A lone histidine, set in a strand rich in β-branched residues, distinguished the site studied here on the transcriptional regulatory protein BasR. The site also included helices and loops bearing both charged and nonpolar side chains. All structures were modeled, and every effect on binding described below is a prediction, not a measurement.

Target sequence: MRLLIVEDNVELAGLLAKGLRAVGYETDVLSTIDDASTALRTTFYAALILDLGLPDGDGLTLLREIRHRNIPIPVLVLTARGGLQDRVHGLRSGADDYLVKPFALEELVARLEAQLRRPGHLLGGVLRIANLEFDTGNRQASINGQPQLLSSRETAVLELLMRSKGRVVSKKQVEDHIFGHSNEIASNAVEVYVHRLRKQLADKGAKIQVHTIRGVGYLLAEDK

Starting binder, a 63-residue miniprotein: ESEIDIDEVEEDDSEDFDVEEAVLILQEKTDENGREYYRLYAYDIDRGRKRLLREMPNPRRRR

This is the structural model for those sequences.
């Protein structure tokens, strides 16, 4: 899973990225609201770790934008302010949880994982696009209610594309998702699994298209 | 096949291009000095048109 860290303090950002990678997360680190907004519109992230004190404004502005756009990922806010009114304000702005600085990395990881397990977040439940459904609990794809037989890697590709609806997923992101960060990857393996998935979805009447954006990645969209 | 080459898509600079509804595409580029950068496009998949929004450094910096 890939996490976005929005933090302009280089030392803290480095400690967060290192600690989260050590427990198996991929991380991107950005230091401004503007860069974070662009990243959230171009990349799927499983969660956002957001410092409020950013050089280009109040980080709650980013949080409000995310909720206005109906991006349902968990947001964990980092704050120097721990007063009751500050905590209430953060939660009323749409944060899922918050941490007052200073904090232990273990506490951050525990709160993040609790948020990722909650029902109703994007990582749980059933994903739906047109006539295609994906049950994330049993990793079962269905088209018009009919279960589909997919390999484990085809299933992983489909899940990533559906979670990233409206965003282009790079070949590297697909590789990382289905093979992990190891060096076990054949150079054209992603294209093979995308081709097989595309063929099965078309053969079974899914009203979706998997577009290839040459040199960039893959985009799942509803069929017109 | 549903293959799209963003470099061959026509630019659309009209006032009615809807950037809010467009797909954002981050395309990696290498300049003649070997430095990596990105172009951010708004891509209207329905019309097959694009607009360059900006060029930017790699947003996935490591620290």
């Amino acid at each position: 899973m890939r996490l976005l860290i929005v933090e302009d303090n280089v030392e803290l950002a480095g400690l967060l990225a290192k600690g989260l990678r050590a427990v198996g997360y991929e991380t991107d680190v950005l230091s401004t609201i503007d860069d974070a907004s662009t990243a959230l519109r171009t990349t799927f992230y499983a969660a956002l770790i957001l410092d409020l004190g950013l050089p280009d404004g109040d980080g709650l502005t980013l949080l409000r934008e995310i909720r206005h756009r109906n991006i349902p990922i968990p947001v964990l806010v980092l704050t120097a302010r721990g007063g009751l009114q500050d905590r209430v304000h953060g939660l009323r702005s749409g944060a899922d949880d918050y941490l007052v600085k200073p904090f232990a990395l273990e506490e951050l990881v525990a709160r993040l994982e609790a948020q990722l397990r909650r029902p109703g977040h994007l990582l749980g439940g059933v994903l739906r696009i047109a006539n295609l459904e994906f049950d994330t609990g049993n990793r079962q794809a269905s088209i018009n209610g009919q279960p589909q037989l997919l390999s484990s890697r085809e299933t992983a590709v489909l899940e990533l594309l559906m979670r990233s609806k409206g965003r282009v997923v790079s070949k590297k992101q697909v590789e990382d998702h289905i093979f992990g960060h190891s060096n076990e990857i054949a150079s054209n393996a992603v294209e093979v699994y995308v081709h097989r998935l595309r063929k099965q979805l078309a053969d079974k009447g899914a009203k979706i298209q998997v577009h290839t954006i040459r040199g960039v990645g893959y985009l799942l969209a509803e069929d017109k | 096949e549903s293959e799209i080459d963003i470099d061959e898509v026509e630019e659309d600079d009209s006032e009615d291009f809807d950037v809010e509804e467009a797909v954002l595409i981050l395309q990696e580029k290498t300049d003649e000095n070997g430095r990596e950068y990105y172009r951010l496009y708004a891509y209207d998949i329905d019309r097959g048109r694009k607009r360059l929004l900006r060029e930017m450094p790699n947003p996935r910096r490591r620290r």

## Round 1

E1D+R63K made charge-preserving changes at the binder's two termini. The starting design had no reliable pose, so neither original residue had assignable contacts. All told, the variant was predicted to bind about as well as before. It also lacked a dependable pose, and the starting design remained the current lead.

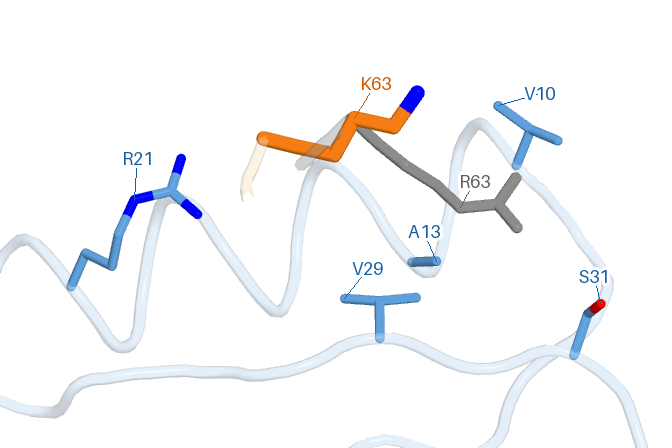
R63K near target V10, A13, R21 and V29, with the old side chain gray, the new one orange and target residues blue. Only one of the repeated predictions is pictured each time, with dashes for its possible hydrogen bonds; the text goes by what most predictions agree on, which may be fewer bonds.

## Round 2

R60Y replaced an arginine in the binder's C-terminal loop, again with no known contacts. The computed result was tighter binding, and the variant became the current lead. A defined pose emerged, with Y60 against target D28 and L30. The aromatic ring probably covered this strand surface better than a flexible, charged chain could.

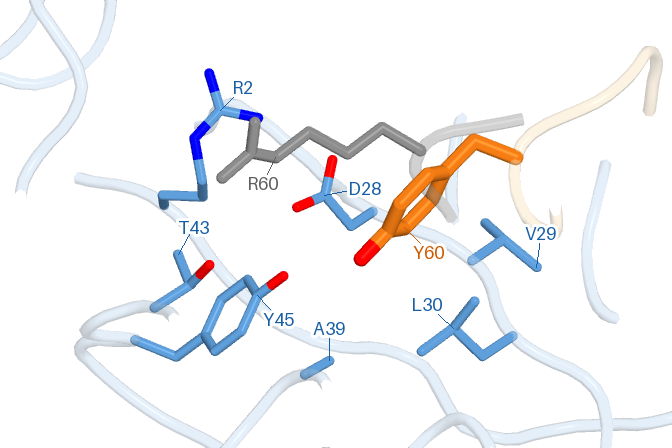
R60Y with target D28, V29 and L30.

## Round 3

S14G+Y60R changed a loop serine with no persistent target contact and removed the ring resting on target D28 and L30. As far as predicted binding went, the pair was detrimental and was dropped. The pose became uncertain. Reversing the Round 2 mutation was probably explanation enough, although the flexible glycine may have contributed.

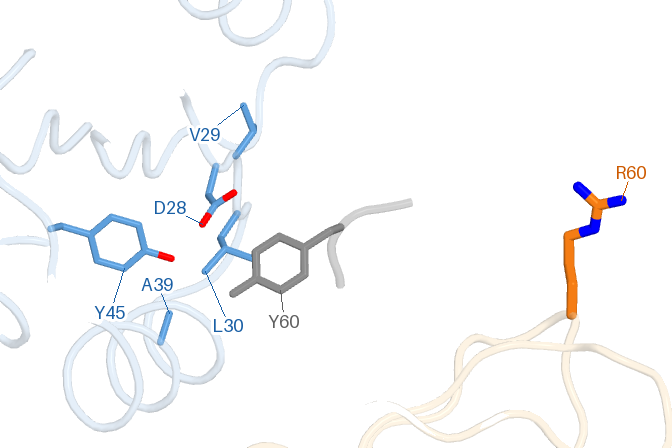
Y60R, overlaid on the earlier design's pose, with target D28, V29 and L30.

## Round 4

R54L+Y60V altered an arginine in the binder's fourth strand, hydrogen-bonded to target T38, and the tyrosine on target D28 and L30. When both were applied, modeled binding fell sharply, and the lead was kept. No reliable pose remained. Leucine cannot form a side-chain hydrogen bond and valine has less reach than tyrosine, so either could have been responsible.

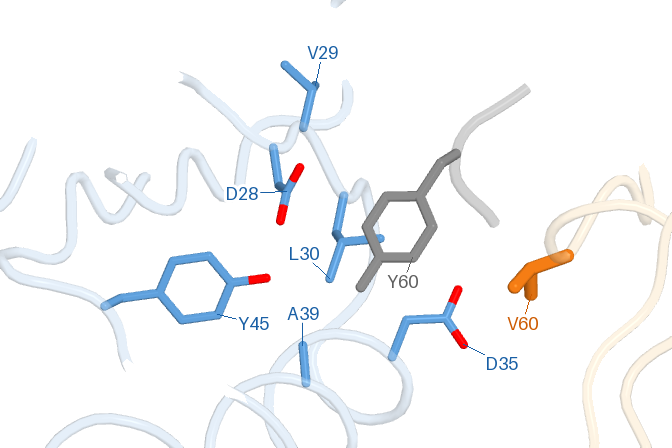
Y60V, overlaid on the earlier design's pose, with target D28, L30 and D35.

## Round 5

E3D shortened a glutamate in the binder's first strand that lay against target T212 and R214. Overall, the variant was expected to bind much like the lead and was not adopted. D3 hydrogen-bonded to T212, apparently trading one contact for another of similar value while keeping the negative charge.

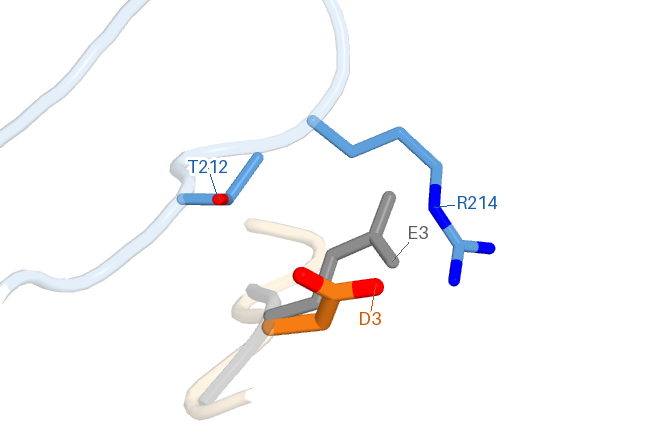
E3D with target T212 and R214.

## Round 6

S2D+Y60R again replaced the tyrosine on target D28 and L30, this time with a change in the first strand. There, binder S2 hydrogen-bonded to target H211 and paired its backbone with T212. The calculation gave weaker binding, and the pair was discarded. The variant had no settled pose, but losing Y60 could have explained this, leaving the aspartate's effect unknown.

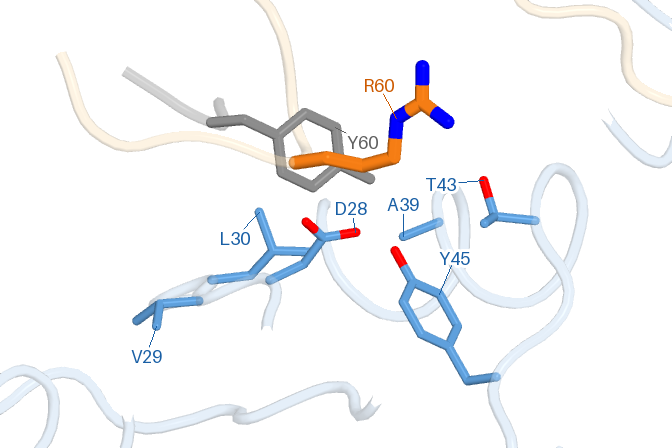
Y60R with target D28, L30 and Y45.

## Round 7

E20Y+L24K changed a loop glutamate that grazed target R69 and a second-strand leucine packed against target R41 and T42. For predicted binding, the combination was strongly detrimental and was rejected. The model no longer placed the binder reliably. Removing an acid and adding a base beside target arginines plausibly caused repulsion, though the two effects were not separated.

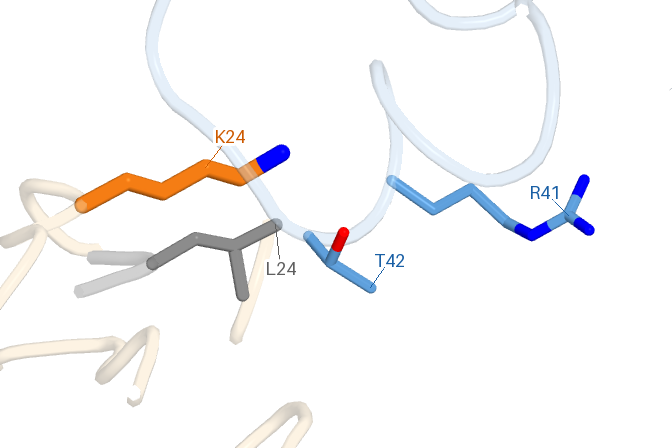
L24K with target R41 and T42.

## Round 8

L40Q+Y60V replaced a third-strand leucine resting on target T38 and the tyrosine on target D28 and L30. With these mutations, computed binding went down, so the lead stood. No dependable pose was found. A polar amide and a short valine may each have covered less of the target, but neither was tested alone.

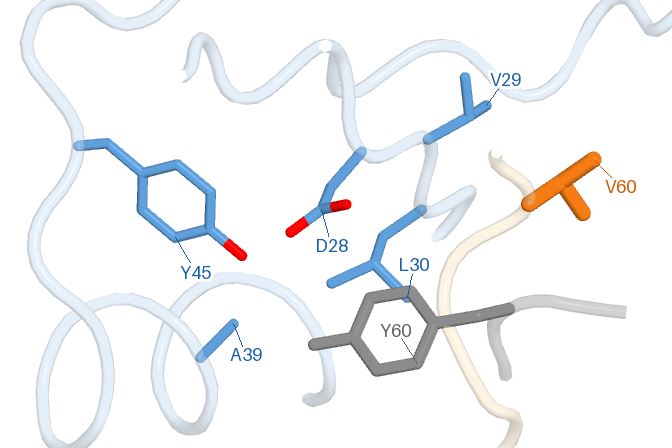
Y60V with target D28, V29 and L30.

## Round 9

E1K+I4Q changed the N-terminal glutamate, in marginal contact with target R198, and a first-strand isoleucine. Binder I4 packed on target H211 and I213 and made backbone hydrogen bonds with T212 and R214. Taken together, the mutations were predicted to weaken binding and were not kept. The pose was unresolved. Glutamine may have loosened the packing that supported strand pairing, or lysine may have repelled R198.

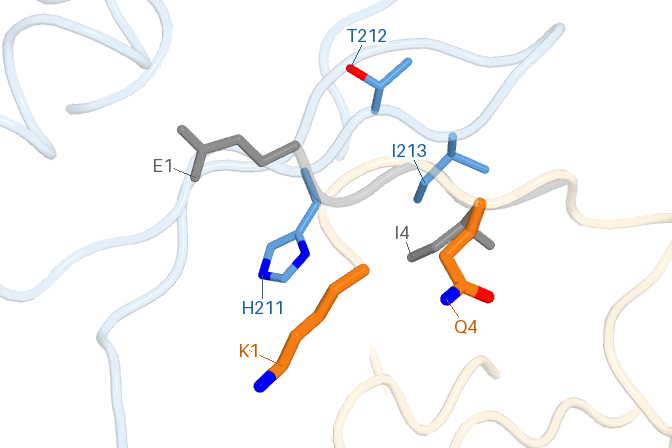
I4Q and E1K with target H211, T212 and I213.

## Round 10

E28P+R63Y replaced a second-strand glutamate with no lasting target contact and the C-terminal arginine, which sat near the like charge of target R21. The computed outcome was tighter binding, making this variant the current lead.

Y63 packed on target V10, A13, G14 and A17 in a helix and V29 in a strand, and made a backbone hydrogen bond to R21. Binder R61 gained backbone pairing with V29, while P28 only brushed target G215 and V216. Small target side chains probably left room for the ring, and a repulsion was removed, but the proline's share was not isolated.

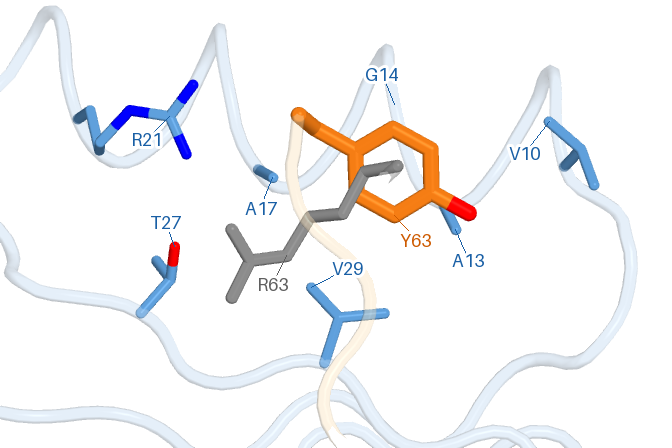
R63Y with target V10, A13, G14, A17, R21 and V29.

## Round 11

R54Q changed only the fourth-strand arginine, which now formed a salt bridge with target D34 as well as its hydrogen bond to T38. In terms of predicted binding, it was highly detrimental and was discarded. The pose could no longer be assigned. Glutamine can donate hydrogen bonds, so arginine's charge and reach were probably what mattered, consistent with the leucine variant in Round 4.

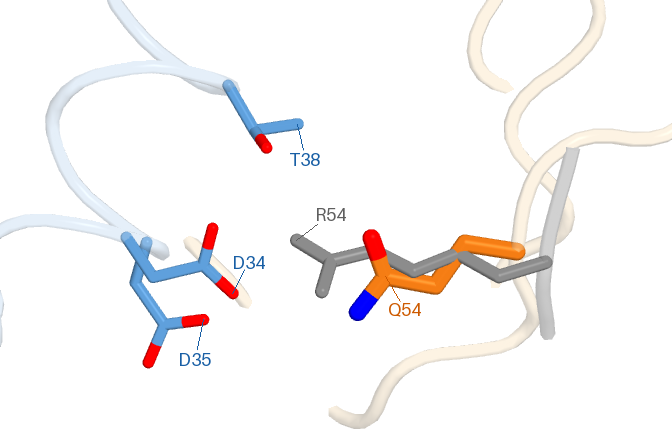
R54Q, overlaid on the earlier design's pose, with target D34, D35 and T38.

## Round 12

S2Y+I25Q altered the first-strand serine that hydrogen-bonded to target Q209 and H211 and paired with T212, plus a second-strand isoleucine on target I213 and V216. Once both were introduced, modeled binding dropped steeply, and the lead was unchanged. No credible pose survived. Tyrosine may have crowded the strand pairing, or glutamine may have suited the nonpolar patch poorly.

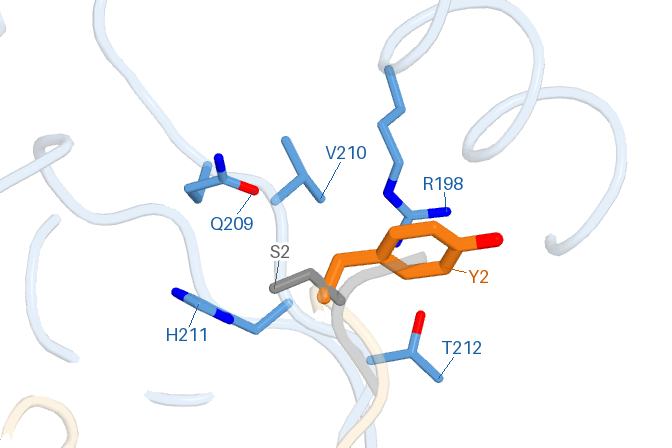
S2Y with target Q209, H211 and T212.

## Round 13

L24I exchanged the second-strand leucine, now packed only on target R41, for its isomer. All told, the variant was predicted to bind more strongly and became the current lead. I24 contacted both R41 and T42, and binder V19 gained a backbone hydrogen bond to R41. β-branched residues favor strands, so isoleucine may have steadied this segment while keeping it nonpolar.

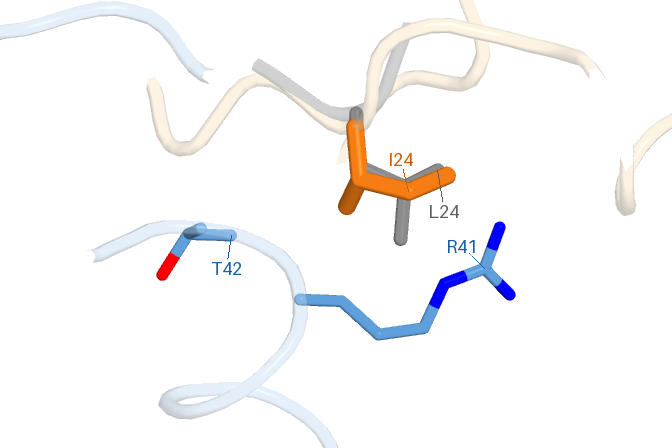
L24I with target R41 and T42.

## Round 14

E20M replaced the loop glutamate, which by this point formed salt bridges with target R41 and R69. The computation indicated weaker binding, and the mutation was not retained. M20 made only glancing contact with the two arginines. Methionine has similar length but no charge, suggesting that the carboxylate was the useful feature. The tyrosine in Round 7 had also lacked it.

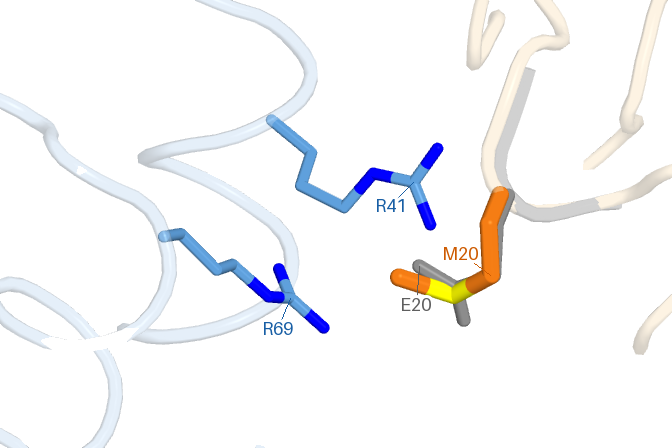
E20M with target R41 and R69.

## Round 15

E3N+Y63Q changed the first-strand glutamate that touched target T212 and formed a salt bridge with R214. It also removed the terminal ring from target V10, A13, G14, A17 and V29. For expected binding, the pair was severely detrimental and was dropped. The variant lacked a trustworthy pose. Loss of the charge, which E3D had preserved, or of the broad aromatic contact could have accounted for this.

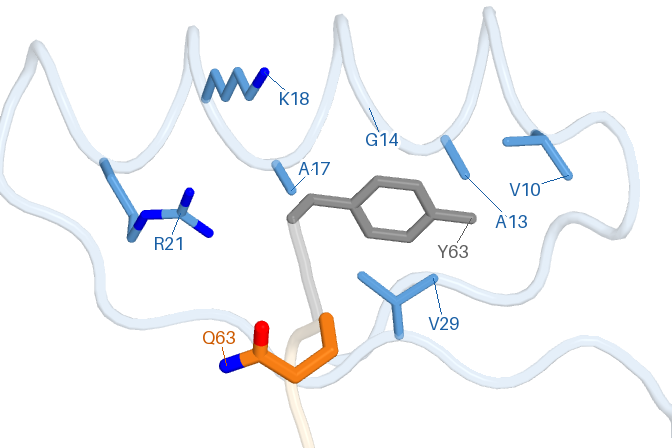
Y63Q, overlaid on the earlier design's pose, with target V10, A13, G14, A17 and V29.

## Round 16

I6L+I45N changed two loop isoleucines, the first without a stable target contact and the second packed on target H211. With both applied, predicted binding went up, and the variant became the current lead. L6 reached target I213, N45 made a backbone hydrogen bond to target K224, and binder R61 gained packing on target D8. Together these apparently outweighed the lost H211 contact, though neither mutation could be credited alone.

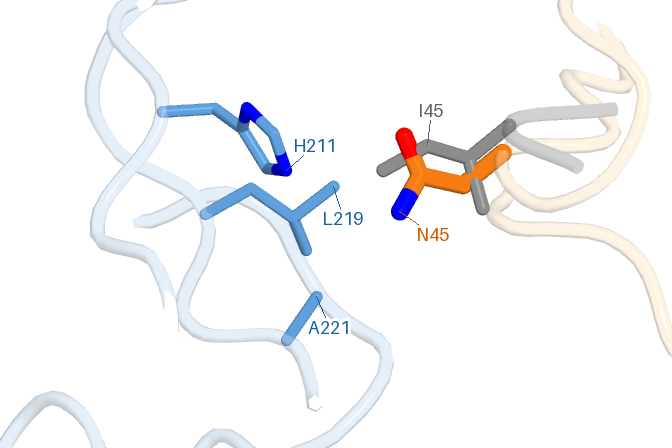
I45N with target H211, L219 and A221.

## Round 17

I25V+R54E shortened the second-strand isoleucine, now on target V168 and V216, and reversed the charge of the arginine engaging target D34 and T38. Overall, the variant was predicted to bind far more weakly and was rejected. Its pose was indeterminate. Repulsion between E54 and D34 was a likely cause, given that merely neutralizing position 54 had been costly, so valine's effect remained unclear.

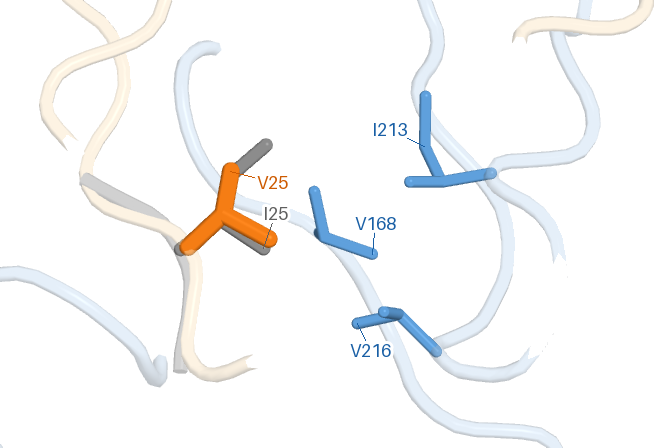
I25V, overlaid on the earlier design's pose, with target V168, I213 and V216.

## Design and binding preferences

The best design came from Round 16 and carried I6L+L24I+E28P+I45N+R60Y+R63Y. It had a confidently modeled interface and was predicted to bind far better than the start.

Final binder: ESEIDLDEVEEDDSEDFDVEEAVIILQPKTDENGREYYRLYAYDNDRGRKRLLREMPNPYRRY

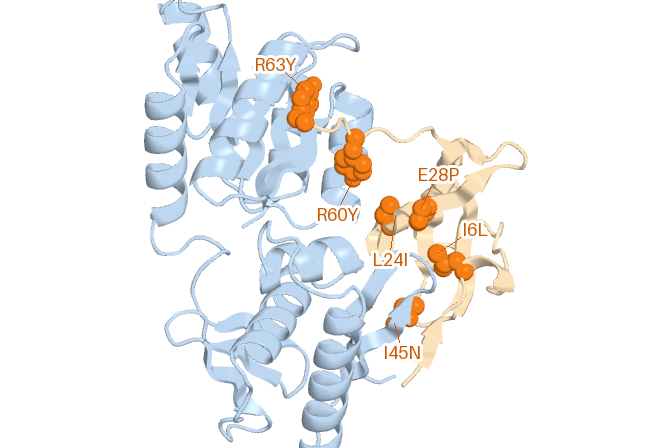
The final complex, with the target pale blue, the binder pale orange and side chains that differ from the start as orange spheres.

The predictions favored an aromatic ring at binder position 60, over target D28 and L30, and a long cationic side chain at 54, reaching target D34 and T38. Near target R41, they favored an acid at binder position 20 and isoleucine over leucine at 24. Single mutations supported each of these preferences.

Paired mutations, less conclusively, favored tyrosine at binder position 63, on the patch around target A13 and G14. They also supported keeping the first strand paired with target T212 and R214, with a small polar residue at binder position 2, either acid at 3 and a hydrophobe at 4. Nonpolar side chains at binder positions 6, 25 and 40 covered target I213, V168 and V216, and T38, respectively. P28 and N45 accompanied predicted gains but were never tested alone.

The models argued against neutralizing or reversing the charges that complemented the target, placing bases beside its arginines, and replacing the two tyrosines or the packed strand hydrophobes with smaller or more polar residues.